# Mutating a minibinder against arsenate reductase

The target was arsenate reductase from Actinomycetes.

Target sequence: MTTVLHNKACSTSRAALETASDVGVDVEIHDYLKQPLSAEQLRELIGKLEDPVTDLVRRDPYFKSLGLSDADVQSEDQVIALLVEHPRLMQRPVLVKGDRAIIGRPKDRVAPFLAD

Starting binder sequence: EEEVEEFLEEVTDLMEEVEEEGEVDEEEARQLVRRFRYFERNGIKDPELRRIFRFYYREFRQFVRRNRSLRRYFRNQ

Predicted starting complex, target first:
């Protein structure tokens, strides 16, 4: 079973769901803004992640509006603390299957991950 | 409120698309500018969300100055 950590306002996140539909793979959709991940859930995700852990924190205007910089995002513990306090900082989509997880960016990473 | 939060996510999405593709859908640009002006004019009730909105608006203006494809939609649209 593949889970997609999803944000409906994000075109890349929506593209992951379209890809799953196109290749005929059922996915569980997790709206992480409505149901934020706990510290324990984030640790589990990070243990599966095939991308650098610091990529889970978005570096967009929201990040900057909080007064944060790259210096604040150097370790796994810092990433977890930021995402527990500010779920909107989470990079999206994130696809989780078994003991593996990826950030679905660029969009063409998604189909191979689903097929594997 | 949820409507403003969703709009701010759309702003981020557009900025990401421009950086990746170098172009933007004309209609998306027009709607985004209209939504910025709408929320600015009508106000935002939540003080924290209002502060975040103002920061986004400032960042967006700087982004537009750096990206000529967006400039026409912000100034006169």
């Amino acid at each position: 079973m593949t889970t997609v950590l999803h944000n409906k306002a994000c075109s890349t996140s929506r593209a992951a769901l379209e890809t799953a539909s196109d290749v005929g793979v059922d996915v569980e959709i997790h709206d992480y803004l409505k149901q934020p991940l706990s510290a324990e859930q984030l640790r589990e995700l990070i243990g599966k992640l095939e991308d650098p852990v610091t990529d889970l924190v978005r570096r967009d205007p929201y990040f900057k509006s909080l007064g944060l910089s790259d210096a604040d995002v150097q370790s796994e513990d810092q990433v977890i603390a930021l995402l527990v306090e500010h779920p909107r900082l989470m990079q999206r989509p994130v696809l989780v299957k078994g003991d593996r997880a990826i950030i679905g960016r660029p969009k063409d990473r998604v189909a191979p991950f689903l097929a594997d | 409120e949820e409507e403003v939060e969703e709009f701010l996510e759309e702003v981020t999405d557009l900025m990401e698309e421009v950086e990746e593709e170098g172009e933007v859908d004309e209609e998306e640009a027009r709607q985004l500018v209209r939504r910025f002006r709408y929320f600015e004019r009508n106000g935002i009730k939540d003080p924290e969300l209002r502060r975040i909105f103002r920061f986004y608006y400032r960042e967006f203006r700087q982004f537009v100055r750096r990206n000529r494809s967006l400039r026409r939609y912000f100034r006169n649209q």

All structures and changes in binding described here were predicted by computation, and none was checked by experiment.

## Variant 1

The starting binder received three mutations: Glu16 to Gln in helix 1, and Phe55 to Val and Glu59 to Asp in helix 3. The variant was expected to be a stronger binder and became the template, the design on which further mutations were made.

Glu16 had formed salt bridges with target Arg92 and Arg105. The neutral amide of Gln16, which can both donate and accept hydrogen bonds, bonded to these arginines and also to target Gln91. Val55 lay against target Pro61 and Ser65, while the shorter Asp59 preserved a salt bridge with target Lys64. The wider hydrogen-bond network may have helped, but no mutation was tested alone.

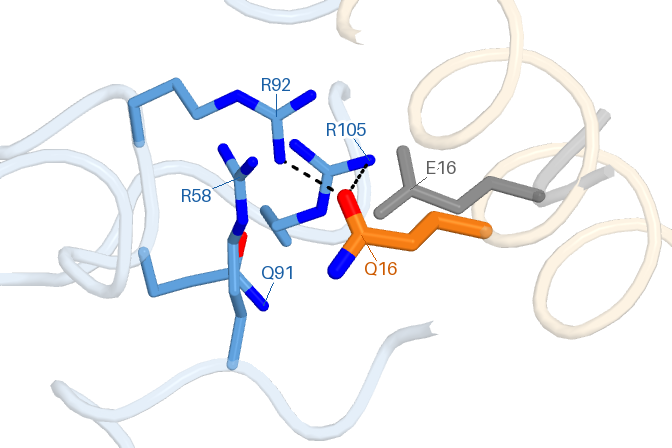
Binder Glu16 to Gln, with the old side chain in gray, the new one in orange, and target Arg58, Gln91, Arg92 and Arg105 in blue. Throughout, dashed lines are the polar contacts of just the one model drawn; the discussion ignores those that don't recur across predictions.

## Variant 2

Mutating binder Glu9 to Gln in helix 1 and Tyr56 to Phe in helix 3 was computed to be highly unfavorable, and the template was kept.

No reliable complex was predicted, so only the old contacts offered clues. Glu9 had formed salt bridges with target Arg58 and Arg88, which an uncharged glutamine cannot do. Tyr56 had rested on target Pro61 and Tyr62, and phenylalanine kept its ring, making the lost charge the likelier cause.

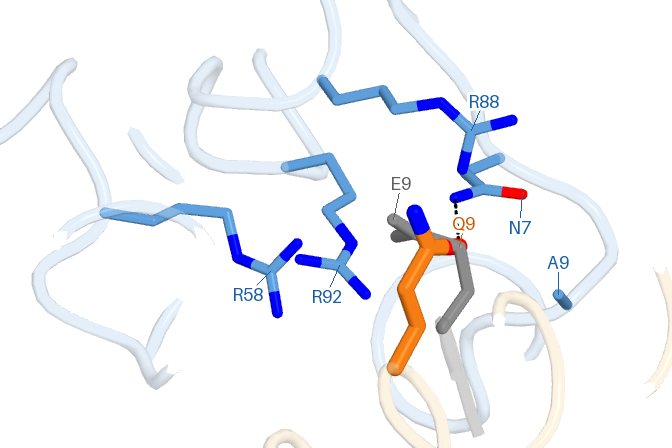
Binder Glu9 to Gln, with target Asn7, Arg58, Arg88 and Arg92.

## Variant 3

This variant combined Thr12 to Asp in helix 1 with Ile52 to Trp and Tyr56 to Trp in helix 3. Predicted binding was essentially unchanged, so the template stood.

Thr12 had hydrogen-bonded to target Asp60. Asp12 gained a salt bridge with target Arg58 but placed its negative charge beside that of Asp60. Trp52 reached target Pro61, Tyr62 and Arg88, whereas Trp56 kept only Pro61, and binder Met15 lost its contact with that proline. Gains and losses plausibly cancelled.

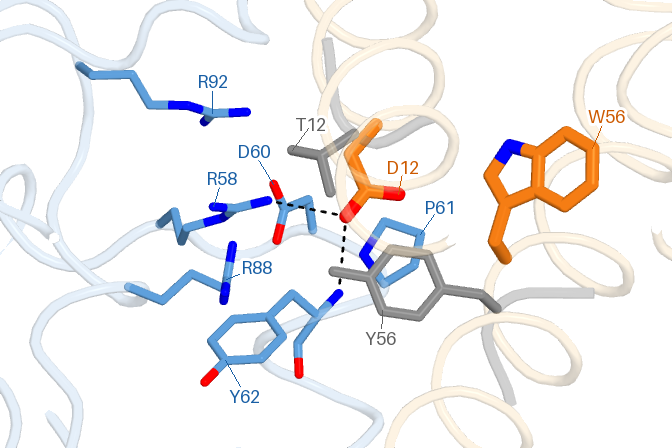
Binder Thr12 to Asp and Tyr56 to Trp, with target Arg58, Asp60, Pro61 and Tyr62.

## Variant 4

With Glu10 to Met and Glu17 to Thr in helix 1, and Val55 to Phe in helix 3, the design was expected to be a stronger binder. It became the template.

The restored Phe55 lay against target Lys64 and Ser65, offering a broader surface than valine. Binder position 10 only grazed target Ala9 before and after, and Thr17 gave up a salt bridge with target Lys107. The ring may have outweighed that loss, but the contacts did not clearly explain the gain.

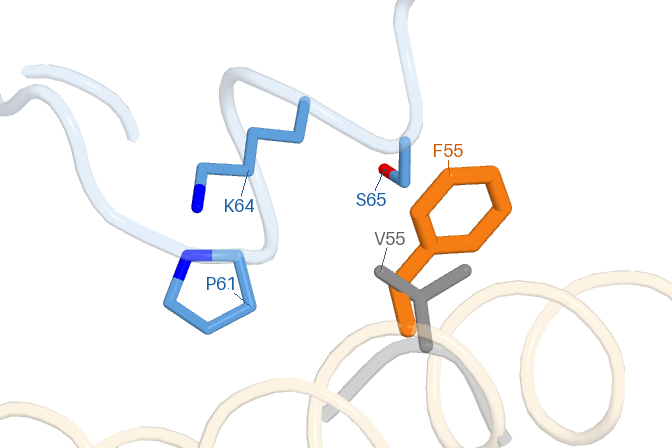
Binder Val55 to Phe, with target Pro61, Lys64 and Ser65.

## Variant 5

Gln16 to Tyr in helix 1 was joined by Arg51 to Ile and Tyr56 to Phe in helix 3. A much weaker binder was expected, and the mutations were discarded.

The variant could not be placed on the target with confidence. A bulky tyrosine may have fitted poorly where Gln16 had bonded to target Gln91, Arg92 and Arg105, and an isoleucine side chain could not replace the hydrogen bond from Arg51 to the backbone of target Ser65. The share due to binder Phe56 again remained unknown.

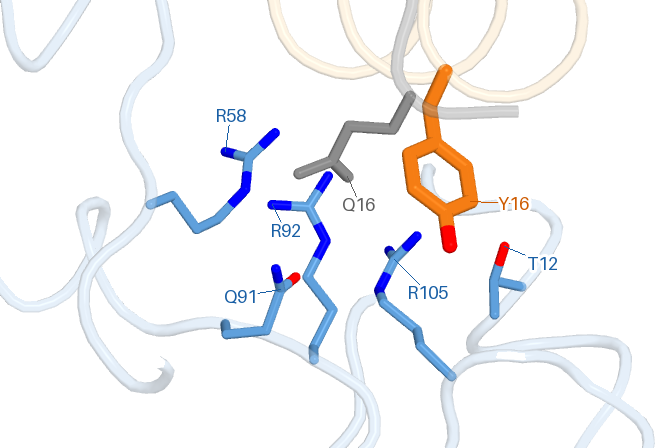
Binder Gln16 to Tyr, with target Gln91, Arg92 and Arg105.

## Variant 6

Binder Glu9 to Gln was next made alone. It was computed to be highly unfavorable and was not retained.

In the template, Glu9 formed salt bridges with target Arg58 and Arg92, hydrogen-bonded to Asn7 and leaned on Arg88. Gln9 managed only a hydrogen bond to target Arg92, and binder Gln16 also lost contacts. Because glutamine is nearly the same size as glutamate, the result pointed to a need for negative charge within this arginine cluster. This mutation could also have sufficed to explain variant 2.

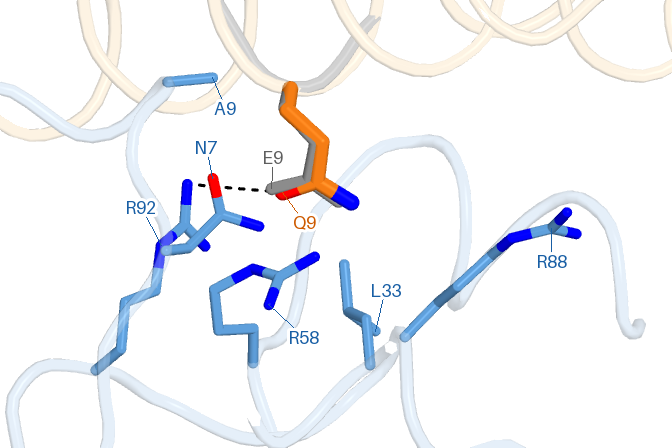
Binder Glu9 to Gln, with target Asn7, Leu33, Arg58, Arg88 and Arg92.

## Variant 7

Pairing Glu9 to Phe with Phe55 to Ser gave what was expected to be a far weaker binder. The template stayed as it was.

No dependable binding geometry emerged. Phenylalanine offered no charge to target Arg58 and Arg92, and the small serine probably could not cover target Lys64 and Ser65 as the ring had. The loss of binder Glu9 may have been enough by itself.

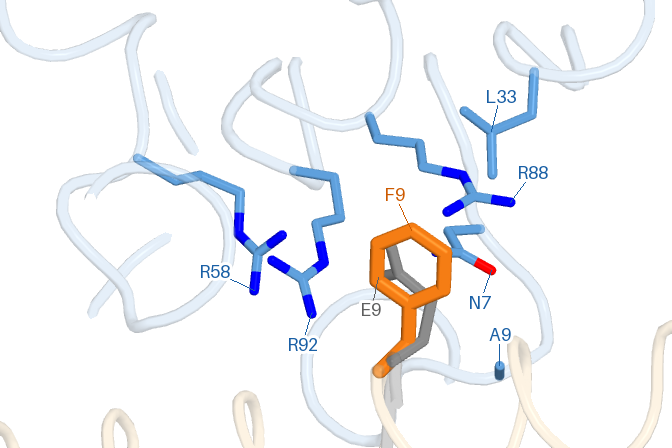
Binder Glu9 to Phe, with target Asn7, Arg58, Arg88 and Arg92.

## Variant 8

The mutations were Glu9 to Tyr and Asp13 to Ile in helix 1, and Arg51 to Ser in helix 3. Together they were computed to be strongly unfavorable and were dropped.

The bound arrangement was uncertain. Asp13 had sat against target Cys10 and hydrogen-bonded to both the backbone and side chain of Ser11, a role that nonpolar isoleucine cannot fill. The binder also lost its charge at position 9 and its long reach at position 51.

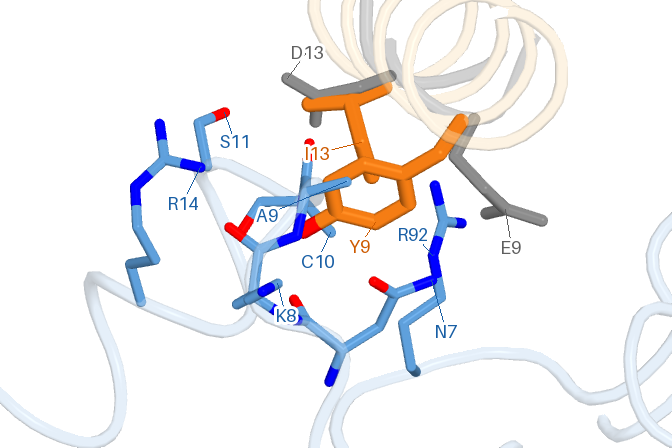
Binder Glu9 to Tyr and Asp13 to Ile, overlaid on the template's pose, with target Asn7, Cys10, Ser11 and Arg92.

## Variant 9

Helix 1 received Glu5 to Gln and Gln16 to His. The result was expected to bind much more weakly and did not replace the template.

Modelling gave no trustworthy complex. Neutralizing Glu5 removed the charge that had paired with target Arg88, and a rigid histidine ring may have been unable to reproduce the hydrogen bonds of binder Gln16. Either mutation could have been responsible.

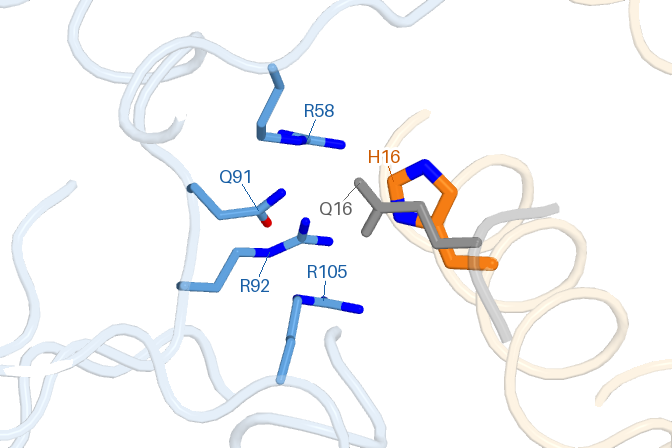
Binder Gln16 to His, with target Arg58, Gln91, Arg92 and Arg105.

## Variant 10

Glu2 to Ser and Met15 to Ala in helix 1, together with Tyr56 to Asn in helix 3, were computed to be very unfavorable. None was kept.

The new contacts could not be reliably predicted. Glu2 had made no lasting contact, but Met15 and Tyr56 had both covered target Pro61, with Tyr56 also touching target Tyr62. Shrinking both side chains probably stripped away much of this nonpolar packing.

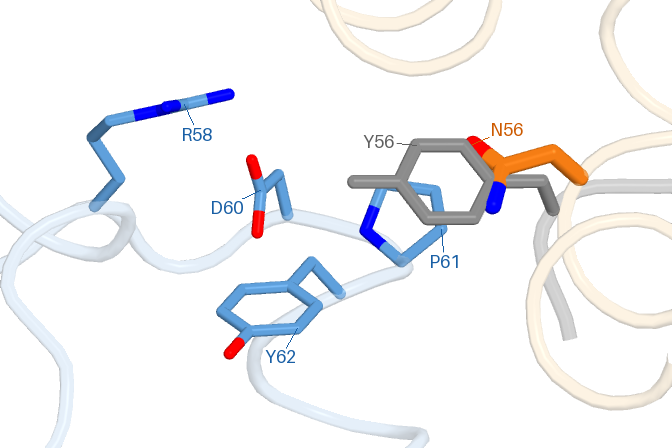
Binder Tyr56 to Asn, with target Arg58, Asp60, Pro61 and Tyr62.

## Variant 11

Thr12 to Asp and Glu20 to Trp in helix 1 accompanied Tyr56 to Val in helix 3. The combination was computed to be roughly neutral, and the template was retained.

Asp12 formed salt bridges with target Arg58 and Arg92, again close to the like charge of Asp60. Trp20 lost the glutamate's salt bridge with target Arg105 and merely brushed Pro106. Val56 still touched target Pro61, suggesting that an aromatic ring was dispensable there, at least alongside binder Asp12.

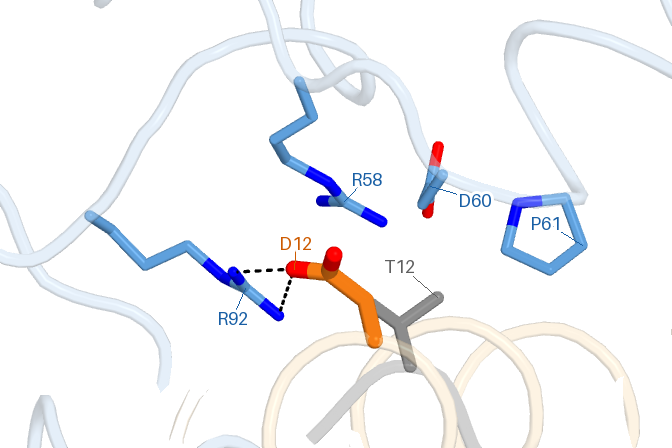
Binder Thr12 to Asp, with target Arg58, Asp60, Pro61 and Arg92.

## Variant 12

Leu8 to Phe in helix 1 and Phe60 to Leu in helix 3 were computed to be favorable as a pair, and both entered the template.

Neither binder position touched the target consistently, before or after. Elsewhere, binder Glu9 exchanged its hydrogen bond to target Asn7 for packing and gained a backbone hydrogen bond with target Arg92. Binder Thr12 settled against target Arg58, while binder Glu21 lost a salt bridge with target Lys107. Altered packing within the binder may have shifted the interface indirectly.

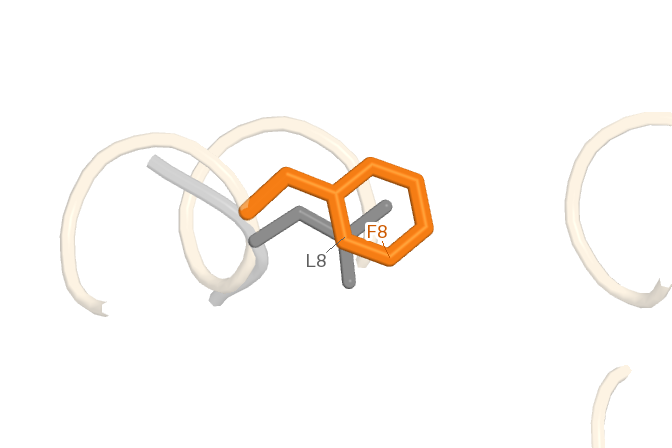
Binder Leu8 to Phe, with no target residue near enough to be shown.

## Variant 13

A design carrying Val18 to Ala in helix 1 and Glu26 to Asp in helix 2 was expected to bind about as well as the template, and was not adopted.

Neither position made persistent contact with the target. Binder Met15 slipped off target Pro61, as in variant 3, apparently at little cost.

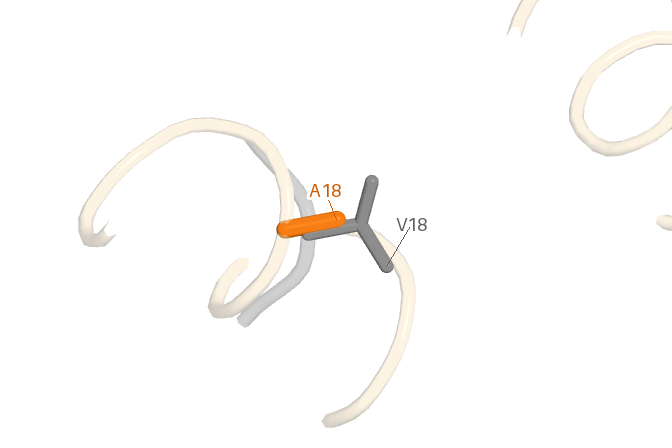
Binder Val18 to Ala, with no target residue close enough to appear.

## Variant 14

Gln16 to Glu and Val18 to Ala in helix 1 were combined with Val33 to Gly in helix 2. This variant was expected to be a weaker binder and was set aside.

Glu16 regained salt bridges with target Arg92 and Arg105 and kept the hydrogen bond to Gln91, although binder Thr12 lost contact with target Arg58. These contacts did not readily explain the decline. Binder Ala18 had been tolerated in variant 13, whereas Gly33, away from the interface, may have destabilized its helix. The loss therefore could not be assigned to Glu16.

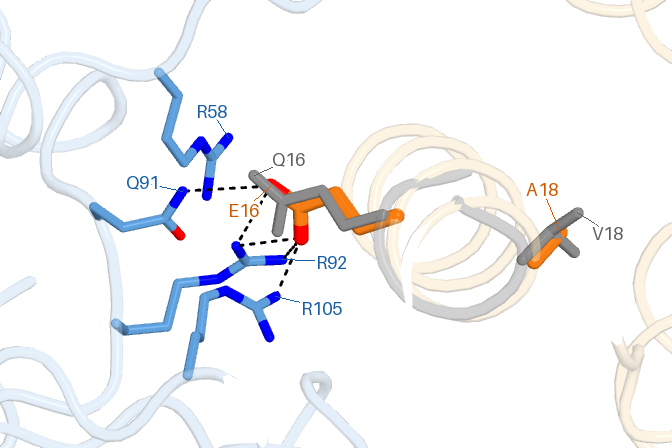
Binder Gln16 to Glu and Val18 to Ala, with target Arg58, Gln91, Arg92 and Arg105.

## Variant 15

The single mutation Leu32 to Val in helix 2 was computed to be favorable, and the variant became the template.

Neither side chain engaged the target steadily, so the benefit was presumably indirect. Binder Glu6 gained a salt bridge with target Lys8, and binder Met10 came to rest on target Ala9. Binder Asp13 traded a hydrogen bond to target Ser11 for one to the backbone of target Thr12, while binder Glu28 lost a salt bridge with target Arg14. The smaller valine may have let the helices settle differently.

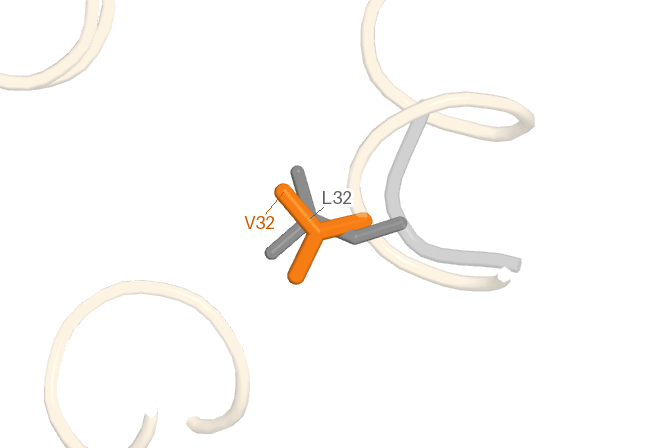
Binder Leu32 to Val, with no target residue within drawing distance.

## Variant 16

Changing Phe55 to Tyr in helix 3 left predicted binding about the same, and phenylalanine was kept.

Both rings lay against target Pro61, Lys64 and Ser65, and the added hydroxyl found no hydrogen-bond partner on the target. Binder Glu6 lost its salt bridge with target Lys8 without an evident penalty.

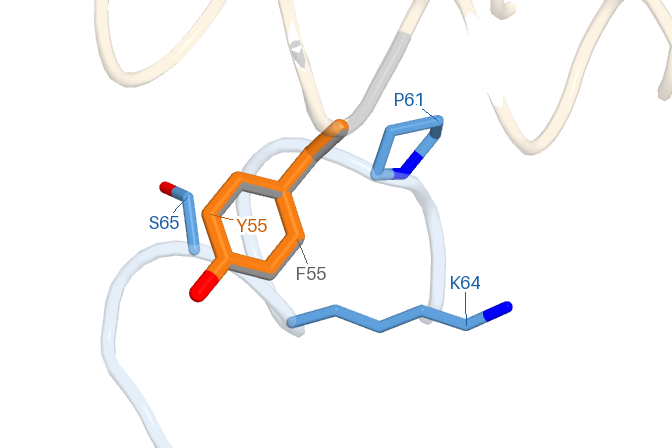
Binder Phe55 to Tyr, with target Pro61, Lys64 and Ser65.

## The final design

Variant 15 was the best overall and was expected to be a much stronger binder than the starting design. It carried Leu8 to Phe, Glu10 to Met, Glu16 to Gln, Glu17 to Thr, Leu32 to Val, Glu59 to Asp and Phe60 to Leu.

Final binder sequence: EEEVEEFFEMVTDLMQTVEEEGEVDEEEARQVVRRFRYFERNGIKDPELRRIFRFYYRDLRQFVRRNRSLRRYFRNQ

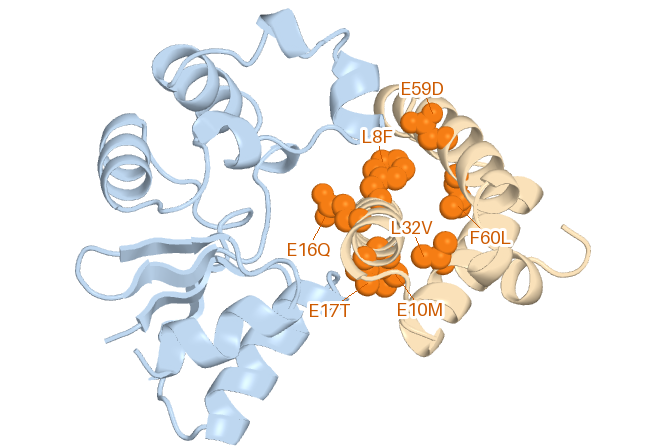
The final complex, with the target in pale blue, the binder in pale orange, and side chains that differ from the start as orange spheres.

## What the target wants from a binder

The predictions favored an acidic, hydrogen-bonding face on helix 1. The clearest requirement was a carboxylate at binder position 9, facing target Arg58 and Arg92. Around it, binder Glu5 paired with target Arg88, binder Asp13 bonded to target Ser11 and Thr12, and binder Gln16 linked target Gln91, Arg92 and Arg105, although these positions were never mutated alone.

On helix 3, the predictions favored nonpolar or aromatic side chains at positions 52, 55 and 56, covering target Pro61, Tyr62, Lys64 and Ser65. Binder Arg51 and Asp59 added polar contacts at the edges. This patch accepted a range of side-chain sizes, and hydrophobic substitutions away from the interface also helped, most clearly binder Val32.

Above all, the predictions argued against removing the charge of binder Glu9. With less certainty, because the mutations came in groups, they also disfavored rings at position 16, a nonpolar residue at 13, small polar residues at 55 or 56, and glycine within helix 2.